The target is adenosylmethionine decarboxylase from an unclassified Mesorhizobium.

Target sequence: MDARVTDQPQAVQAQPFAPGLHLLVDFWECRGLRDAEGIERTLREAAAACGATVLGVILHNFGEGAGITGVALLAESHISIHTWPETGYAALDLFMCGRCDPRGALPVLEAWFSPGRTRITEHRRG

Starting minibinder sequence: SEAARAELRRRVAGLEDSADFFENMAEMIEERGLSEEDEEELEEFEEEIEELREMIEEARENEDDEALREIKDRLRAVLMDFMEWLIRILNQ

In silico complex, binder last:
Amino acid sequence: MDARVTDQPQAVQAQPFAPGLHLLVDFWECRGLRDAEGIERTLREAAAACGATVLGVILHNFGEGAGITGVALLAESHISIHTWPETGYAALDLFMCGRCDPRGALPVLEAWFSPGRTRITEHRRG
Amino acid sequence: SEAARAELRRRVAGLEDSADFFENMAEMIEERGLSEEDEEELEEFEEEIEELREMIEEARENEDDEALREIKDRLRAVLMDFMEWLIRILNQ
Repeated sequence: MDARVTDQPQAVQAQPFAPGLHLLVDFWECRGLRDAEGIERTLREAAAACGATVLGVILHNFGEGAGITGVALLAESHISIHTWPETGYAALDLFMCGRCDPRGALPVLEAWFSPGRTRITEHRRG
Repeated sequence: SEAARAELRRRVAGLEDSADFFENMAEMIEERGLSEEDEEELEEFEEEIEELREMIEEARENEDDEALREIKDRLRAVLMDFMEWLIRILNQ
């Protein structure tokens, strides 16, 4: 059976898009967790490193050193972040569809946050 | 003391800033156009934020620092849930 497999009618439909990749990123012993402007710049650079188009970045600073929560809105993709400066912890969630690989963001994120310990969990959709 | 009252006002203003952030975001996402179901979910967030604004005003009037701390925790939780909801909407 080295021929093409087209001899049976099937409900086989080529998917018009590649599956997505979801990264759950845990950073410990970080720097820059209170700096909203630095975080925004870093999220934009991280998205660009993956070839993703940034539609906008929404961040909220809870004040009094309580951290930042936010999302980078990308075309058919996103990056979310929550920081806990009091413990040096950042949680990021990166999801990118087909044409983009969110792992390309990791060097950019690591350069800004300078984590002492990391954990990356990958989950493929599709 | 005057210092304590000034600190209370700063804390109240910070909580109100968080509620304002939600309202600005809700307005922006509504302009995008939402399904009926998504609009109902957004209304639930709006109701919770409105309740928190009432609680903020009551805590301000009573100079109740413990209530303000509880409101801050709850407001942070609501905003984190809202950001997760927003991500789900954007993935549609």

All structures and effects on binding described here are computed rather than measured, and may not hold in experiment.

## Round 1: M80K and L90I

Together, M80K and L90I leave predicted affinity essentially unchanged, so the starting design remains the reference, the best design so far. Both positions lie in binder helix 3. Met80 rests against target His82 and Trp84, whereas Lys80 keeps only His82, and Ile90 meets target Leu73 as Leu90 does. Elsewhere, binder Arg76 gains contact with target Trp84, and binder Met83 with target Ile58. These gains may offset the loss at position 80, although the two mutations cannot be judged separately.

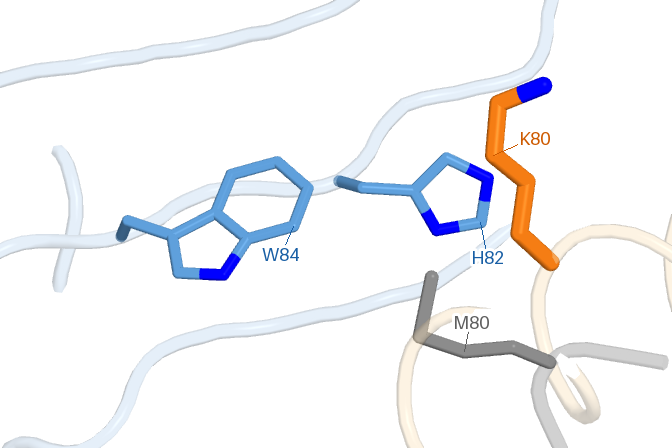
M80K, with the old side chain in gray, the new one in orange, and target His82 and Trp84 in blue. The close-ups each come from a single predicted structure, whose polar contacts are dashed; only those that persist from model to model count as bonds in the text.

## Round 2: I87V

I87V is computed to be favorable and is carried forward. In helix 3, Ile87 lies against target His78 and Ser80, while the smaller valine keeps His78 and exchanges Ser80 for Val71. A hydrophobic partner plausibly suits this branched, nonpolar side chain better than a serine does. The improvement comes despite the loss of a salt bridge between binder Lys72 and target Glu64.

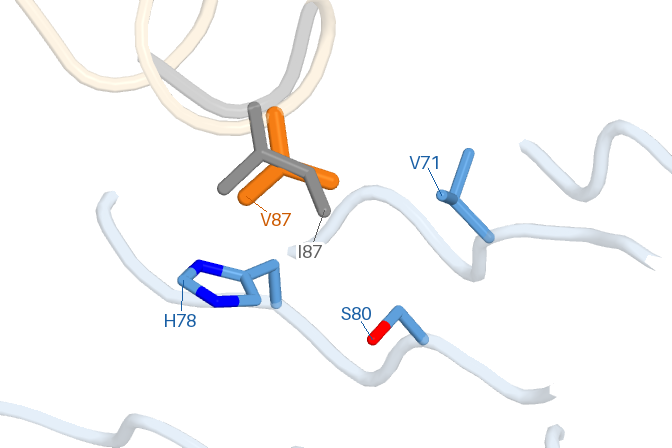
I87V beside target Val71, His78 and Ser80.

## Round 3: L90Y

Predicted affinity rises with L90Y, and this variant becomes the reference. Near the end of helix 3, Leu90 makes a nonpolar contact with target Leu73. Tyrosine preserves it and adds a hydrogen bond to the backbone of target Leu74. The likely advantage is that one side chain now both covers a hydrophobic surface and satisfies a polar group beside it.

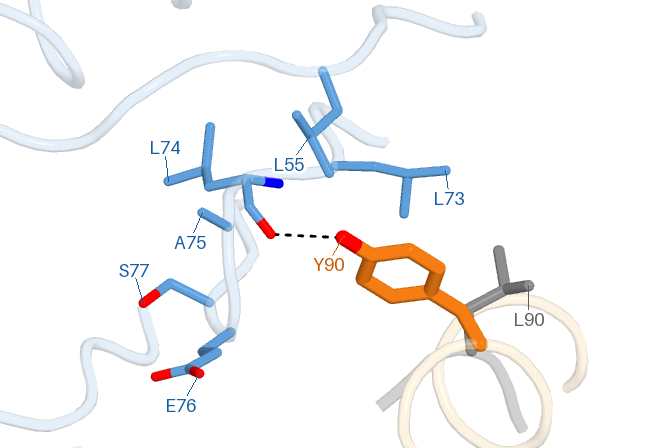
L90Y with target Leu55 and the segment from Leu73 to Ser77.

## Round 4: N91H

The mutation N91H is computed to be favorable and joins the reference. Asn91, at the tip of helix 3, only grazes target His78 in the preceding model. Histidine forms a hydrogen bond to His78 and also leans against target Ser77. Its ring probably helps by offering more reach and contact surface while retaining the ability to hydrogen bond.

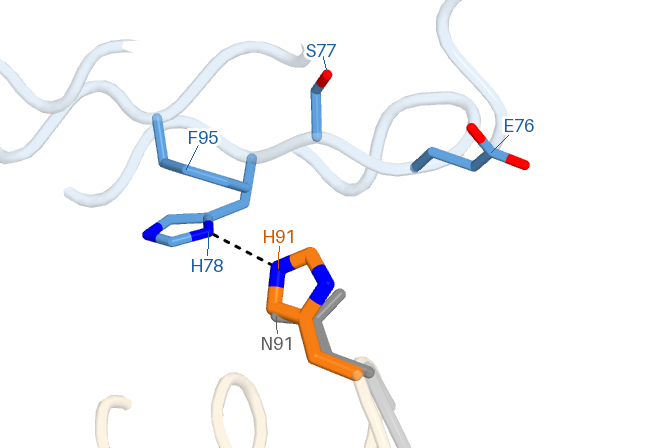
N91H among target Glu76, Ser77, His78 and Phe95.

## Round 5: L86R

With L86R, predicted affinity falls sharply, and the mutation is discarded. Leu86, in helix 3, has only marginal contact with target Ile58 and Val71. The arginine variant cannot be placed reliably on the target, so its contacts are unknown. A reasonable inference is that a long, charged side chain is costly beside these nonpolar residues, even where the original makes little direct contact.

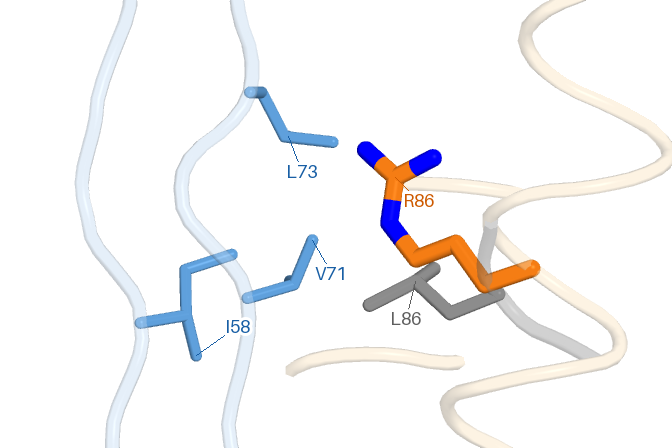
L86R near target Ile58, Val71 and Leu73.

## Round 6: R11A and F21Q

The pair R11A and F21Q is computed to be strongly unfavorable, and neither is kept. In helix 1 of the reference, Arg11 just brushes target Glu64, while Phe21 sits against target Ile58 and His60. The variant yields no dependable model of the complex. Replacing the aromatic ring with a polar amide seems the likelier cause, given the closer contacts of Phe21, but this round does not isolate it.

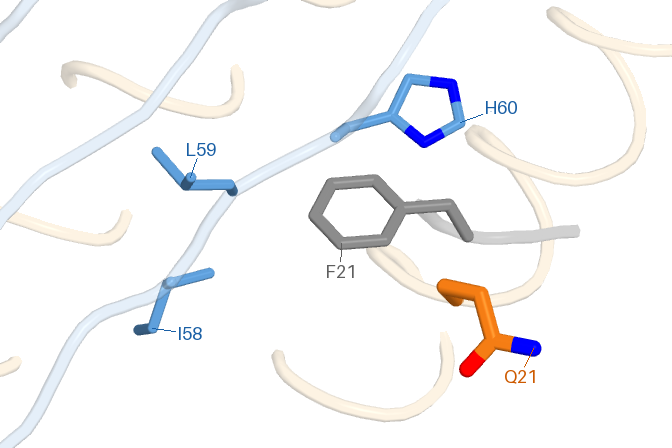
F21Q, with the variant superimposed on the earlier design's pose, beside target Ile58, Leu59 and His60.

## Round 7: E84S

Predicted affinity falls when E84S is introduced, so the glutamate stays. Binder Glu84, in helix 3, hydrogen bonds to target Ser80 and His82 and lies against the His82 ring, although it is also near the like charge of target Asp93. Serine makes no lasting contact with the target. Binder Met83 also loses target Thr69, while binder Ser18 gains target Phe62. The glutamate's hydrogen bonds appear to be worth more than any relief from repulsion, and serine is probably too short to make them.

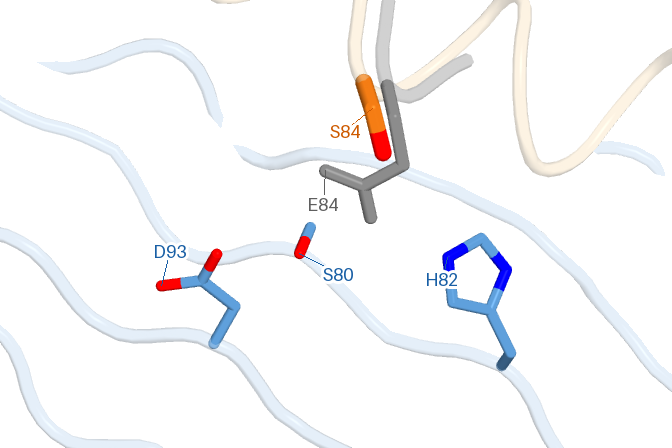
E84S with target Ser80, His82 and Asp93.

## Round 8: K72E

The charge reversal K72E is computed to be unfavorable and is not retained. Lys72, in helix 3, scarcely reaches target Ala66, and Glu72 has no persistent target partner, so direct contacts explain little. Longer-range repulsion is possible, because target Glu64 is near enough to pair with the lysine in the starting design.

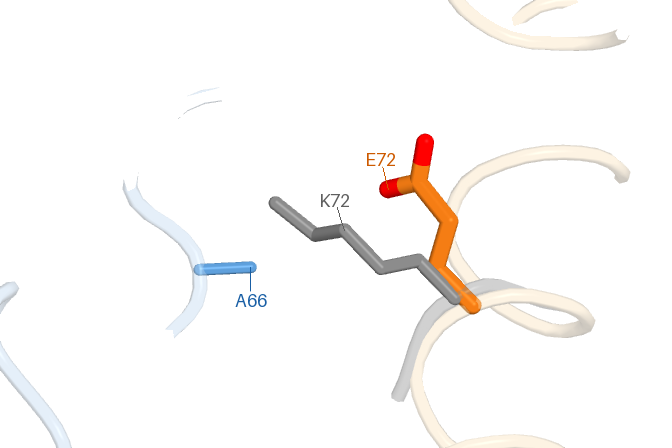
K72E near target Ala66.

## Round 9: F21Y

For F21Y, predicted affinity falls, and the reference keeps phenylalanine. In helix 1, Phe21 contacts both Ile58 and His60 of the target, but tyrosine holds only His60. A new contact between binder Arg76 and target Trp84 evidently does not compensate. The added hydroxyl may shift the ring away from Ile58, suggesting a preference for a wholly nonpolar side chain that would also fit round 6.

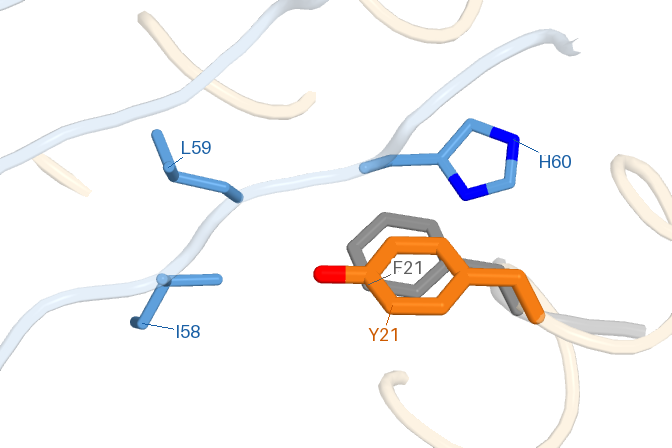
F21Y alongside target Ile58, Leu59 and His60.

## Round 10: L8H and L79I

Combining L8H with L79I is computed to be favorable, and both pass into the reference. Position 8, in helix 1, has no consistent target contact as either leucine or histidine. Position 79, in helix 3, rests on target Phe62 before and after the change, and neighboring binder Met80 now reaches Phe62 as well. The different branching of isoleucine may allow closer packing around this ring, but an indirect contribution from His8 cannot be excluded.

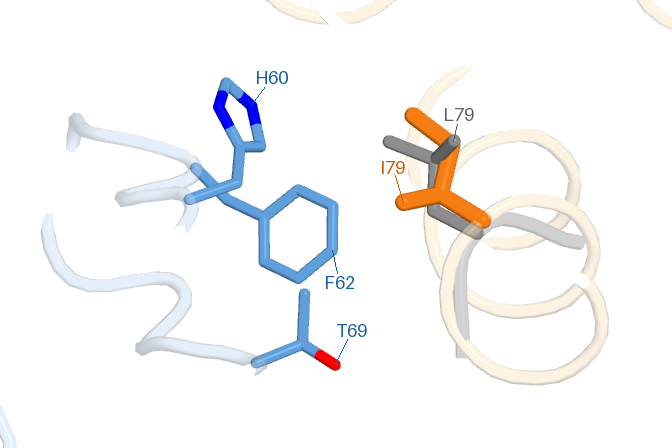
L79I with target His60, Phe62 and Thr69.

## Round 11: K72L

K72L is computed to be roughly neutral, leaving the reference as it is. Leucine turns the lysine's glancing approach to target Ala66 into a fuller contact, while binder Met80 loses target Phe62, and the two effects may cancel. A positive charge thus seems dispensable at this helix 3 position. The penalty in round 8 more likely reflects the added negative charge than the missing lysine.

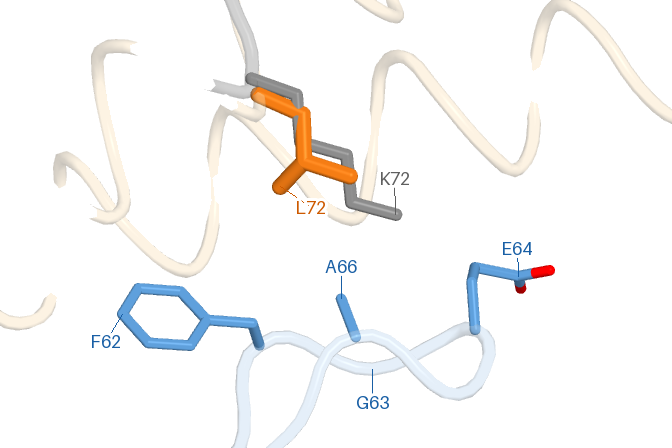
K72L beside target Phe62, Gly63, Glu64 and Ala66.

## Round 12: M80Q and V87T

When M80Q and V87T are made together, predicted affinity falls steeply, and both are dropped. In helix 3 of the reference, Met80 contacts target Phe62, His82 and Trp84, and Val87 contacts target Val71 and His78. The variant's placement is too uncertain to assign contacts. Each mutation roughly preserves size while adding polarity, which probably makes the helix face harder to bury. The tolerance of Lys80 in round 1 hints that Thr87 matters more, but that result comes from a different background and another double mutation.

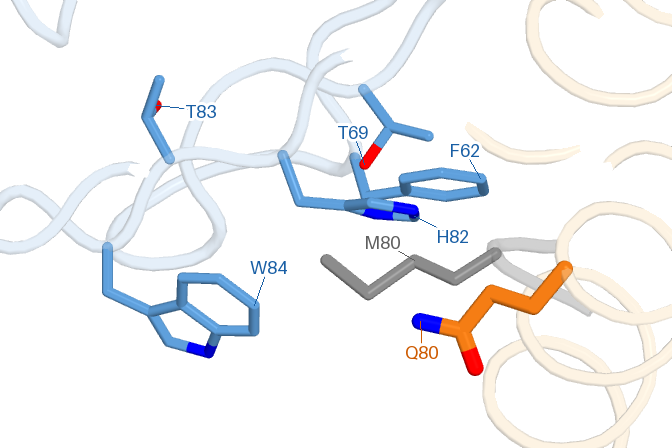
M80Q among target Phe62, Thr69, His82, Thr83 and Trp84.

## Round 13: S18E and R76G

S18E with R76G is computed to be highly unfavorable, and the reference stands. Ser18, in helix 1, touches and hydrogen bonds to target His60. Arg76, in helix 3, lies along target Phe62, hydrogen bonds to the backbone of target Ala66 and forms a salt bridge with target Glu86. No trustworthy bound arrangement emerges for the variant. Glycine has no side chain to replace the arginine's and tends to weaken helices, while glutamate brings bulk and charge to a small residue's site. Either or both could be responsible.

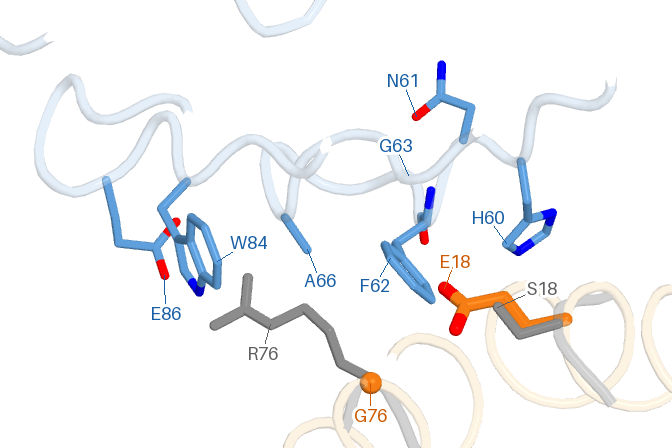
S18E and R76G, with the variant superimposed on the earlier design's pose, near target His60, Phe62, Ala66, Trp84 and Glu86.

## Round 14: S18N

Predicted affinity holds about level with S18N, so serine is retained. Asparagine keeps the hydrogen bond from helix 1 to target His60, adds another to the backbone of target Phe62, and also sits against that residue. Meanwhile, binder Glu7 comes close to the like charge of target Glu64. This repulsion, or the cost of stripping water from the amide, may absorb the benefit of the added contacts.

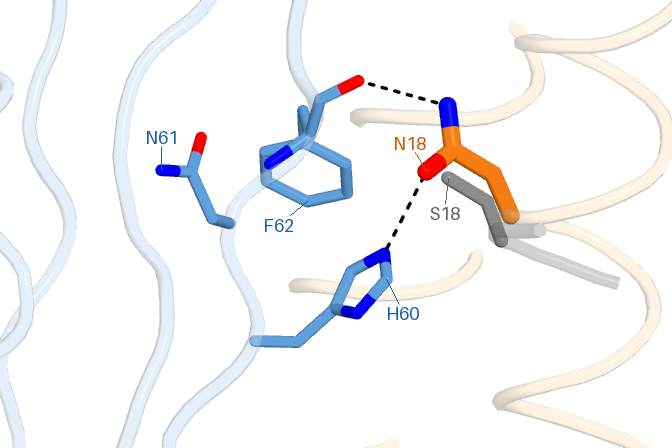
S18N with target His60, Asn61 and Phe62.

## Round 15: I79Y

I79Y brings a large fall in predicted affinity and is set aside. Tyrosine maintains the contact from helix 3 to target Phe62 and extends to target Thr69, but its neighbors lose ground. Binder Met80 parts from target Phe62, and binder Met83 from target Ile58 and Thr69. New contacts of binder Ser18 with target Phe62 and binder Arg76 with target Trp84 do not make up the difference. The bulky ring seems to displace the methionines from the center of the interface.

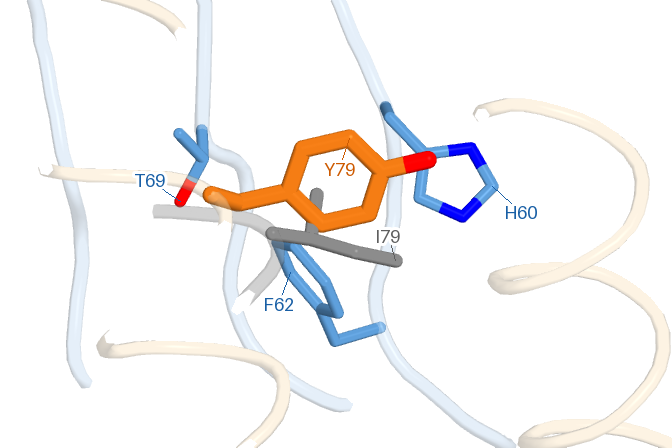
I79Y next to target His60, Phe62 and Thr69.

## Round 16: I79H and L86F

The combination of I79H and L86F is computed to be very unfavorable and is not adopted. In helix 3, His79 still meets target Phe62, and Phe86 contacts target Leu73, where Leu86 only skims target Ile58. Binder Met80 again loses target Phe62, binder Met83 loses target Ile58, and binder Glu84 loses its hydrogen bond to target Ser80. Elsewhere on the binder, Met28 gains target Ile58 and Arg11 forms a salt bridge with target Glu64, although Glu7 also approaches that negative charge. The new rings may disturb the seating of helix 3, but their individual shares are unresolved.

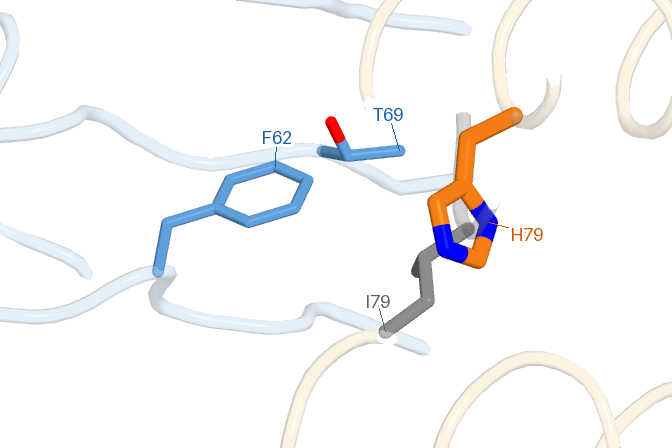
I79H with target Phe62 and Thr69.

## The final design

The best design is the reference established in round 10, carrying L8H, L79I, I87V, L90Y and N91H. Its predicted affinity is far above that of the starting design, and its interface is modelled with confidence.

Final sequence: SEAARAEHRRRVAGLEDSADFFENMAEMIEERGLSEEDEEELEEFEEEIEELREMIEEARENEDDEALREIKDRLRAVIMDFMEWLVRIYHQ

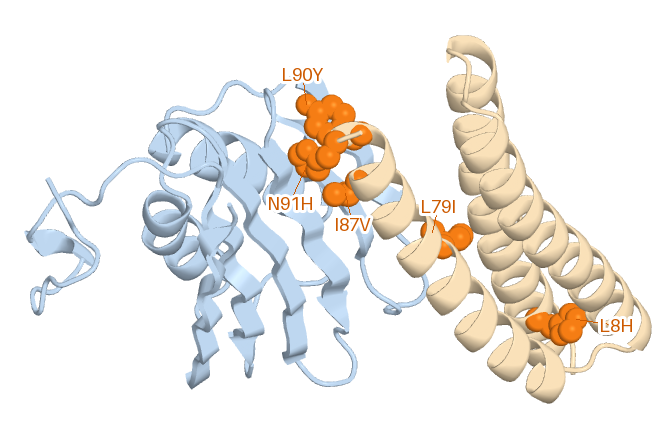
The final complex, with the target in pale blue, the binder in pale orange, and side chains that differ from the start as orange spheres.

## What the predictions favor

The predictions favor a nonpolar helix face with moderately sized side chains laid across the target's strands and Phe62 loop. Binder Ile79 and Met80 share target Phe62, with Met80 extending to target His82 and Trp84. Binder Met83, never mutated here, spans target Ile58 and Thr69 to Val71, and valine is preferred to isoleucine at binder position 87. From helix 1, Phe21 and Met25 cover target Ile58, with phenylalanine preferred to tyrosine.

Around this core, the models favor side chains that reach specific polar partners. Binder Glu84 bonds to target Ser80 and His82, binder Tyr90 to the backbone of target Leu74, and binder His91 to target His78. Binder Arg76 links target Phe62, Ala66 and Glu86, though its contribution is not tested alone. Serine or asparagine serves at binder position 18, opposite target His60, and lysine or leucine at binder position 72.

On the binder, the predictions argue against arginine at 86, glutamate at 72, tyrosine at 21 or 79, and shortening Glu84 to serine. Paired mutations suggest, less firmly, avoiding polar replacements at 21 and 87, glycine at 76, and new rings at 79 and 86. Added contacts are not enough in themselves, and appear to raise predicted affinity only when the central packing stays intact.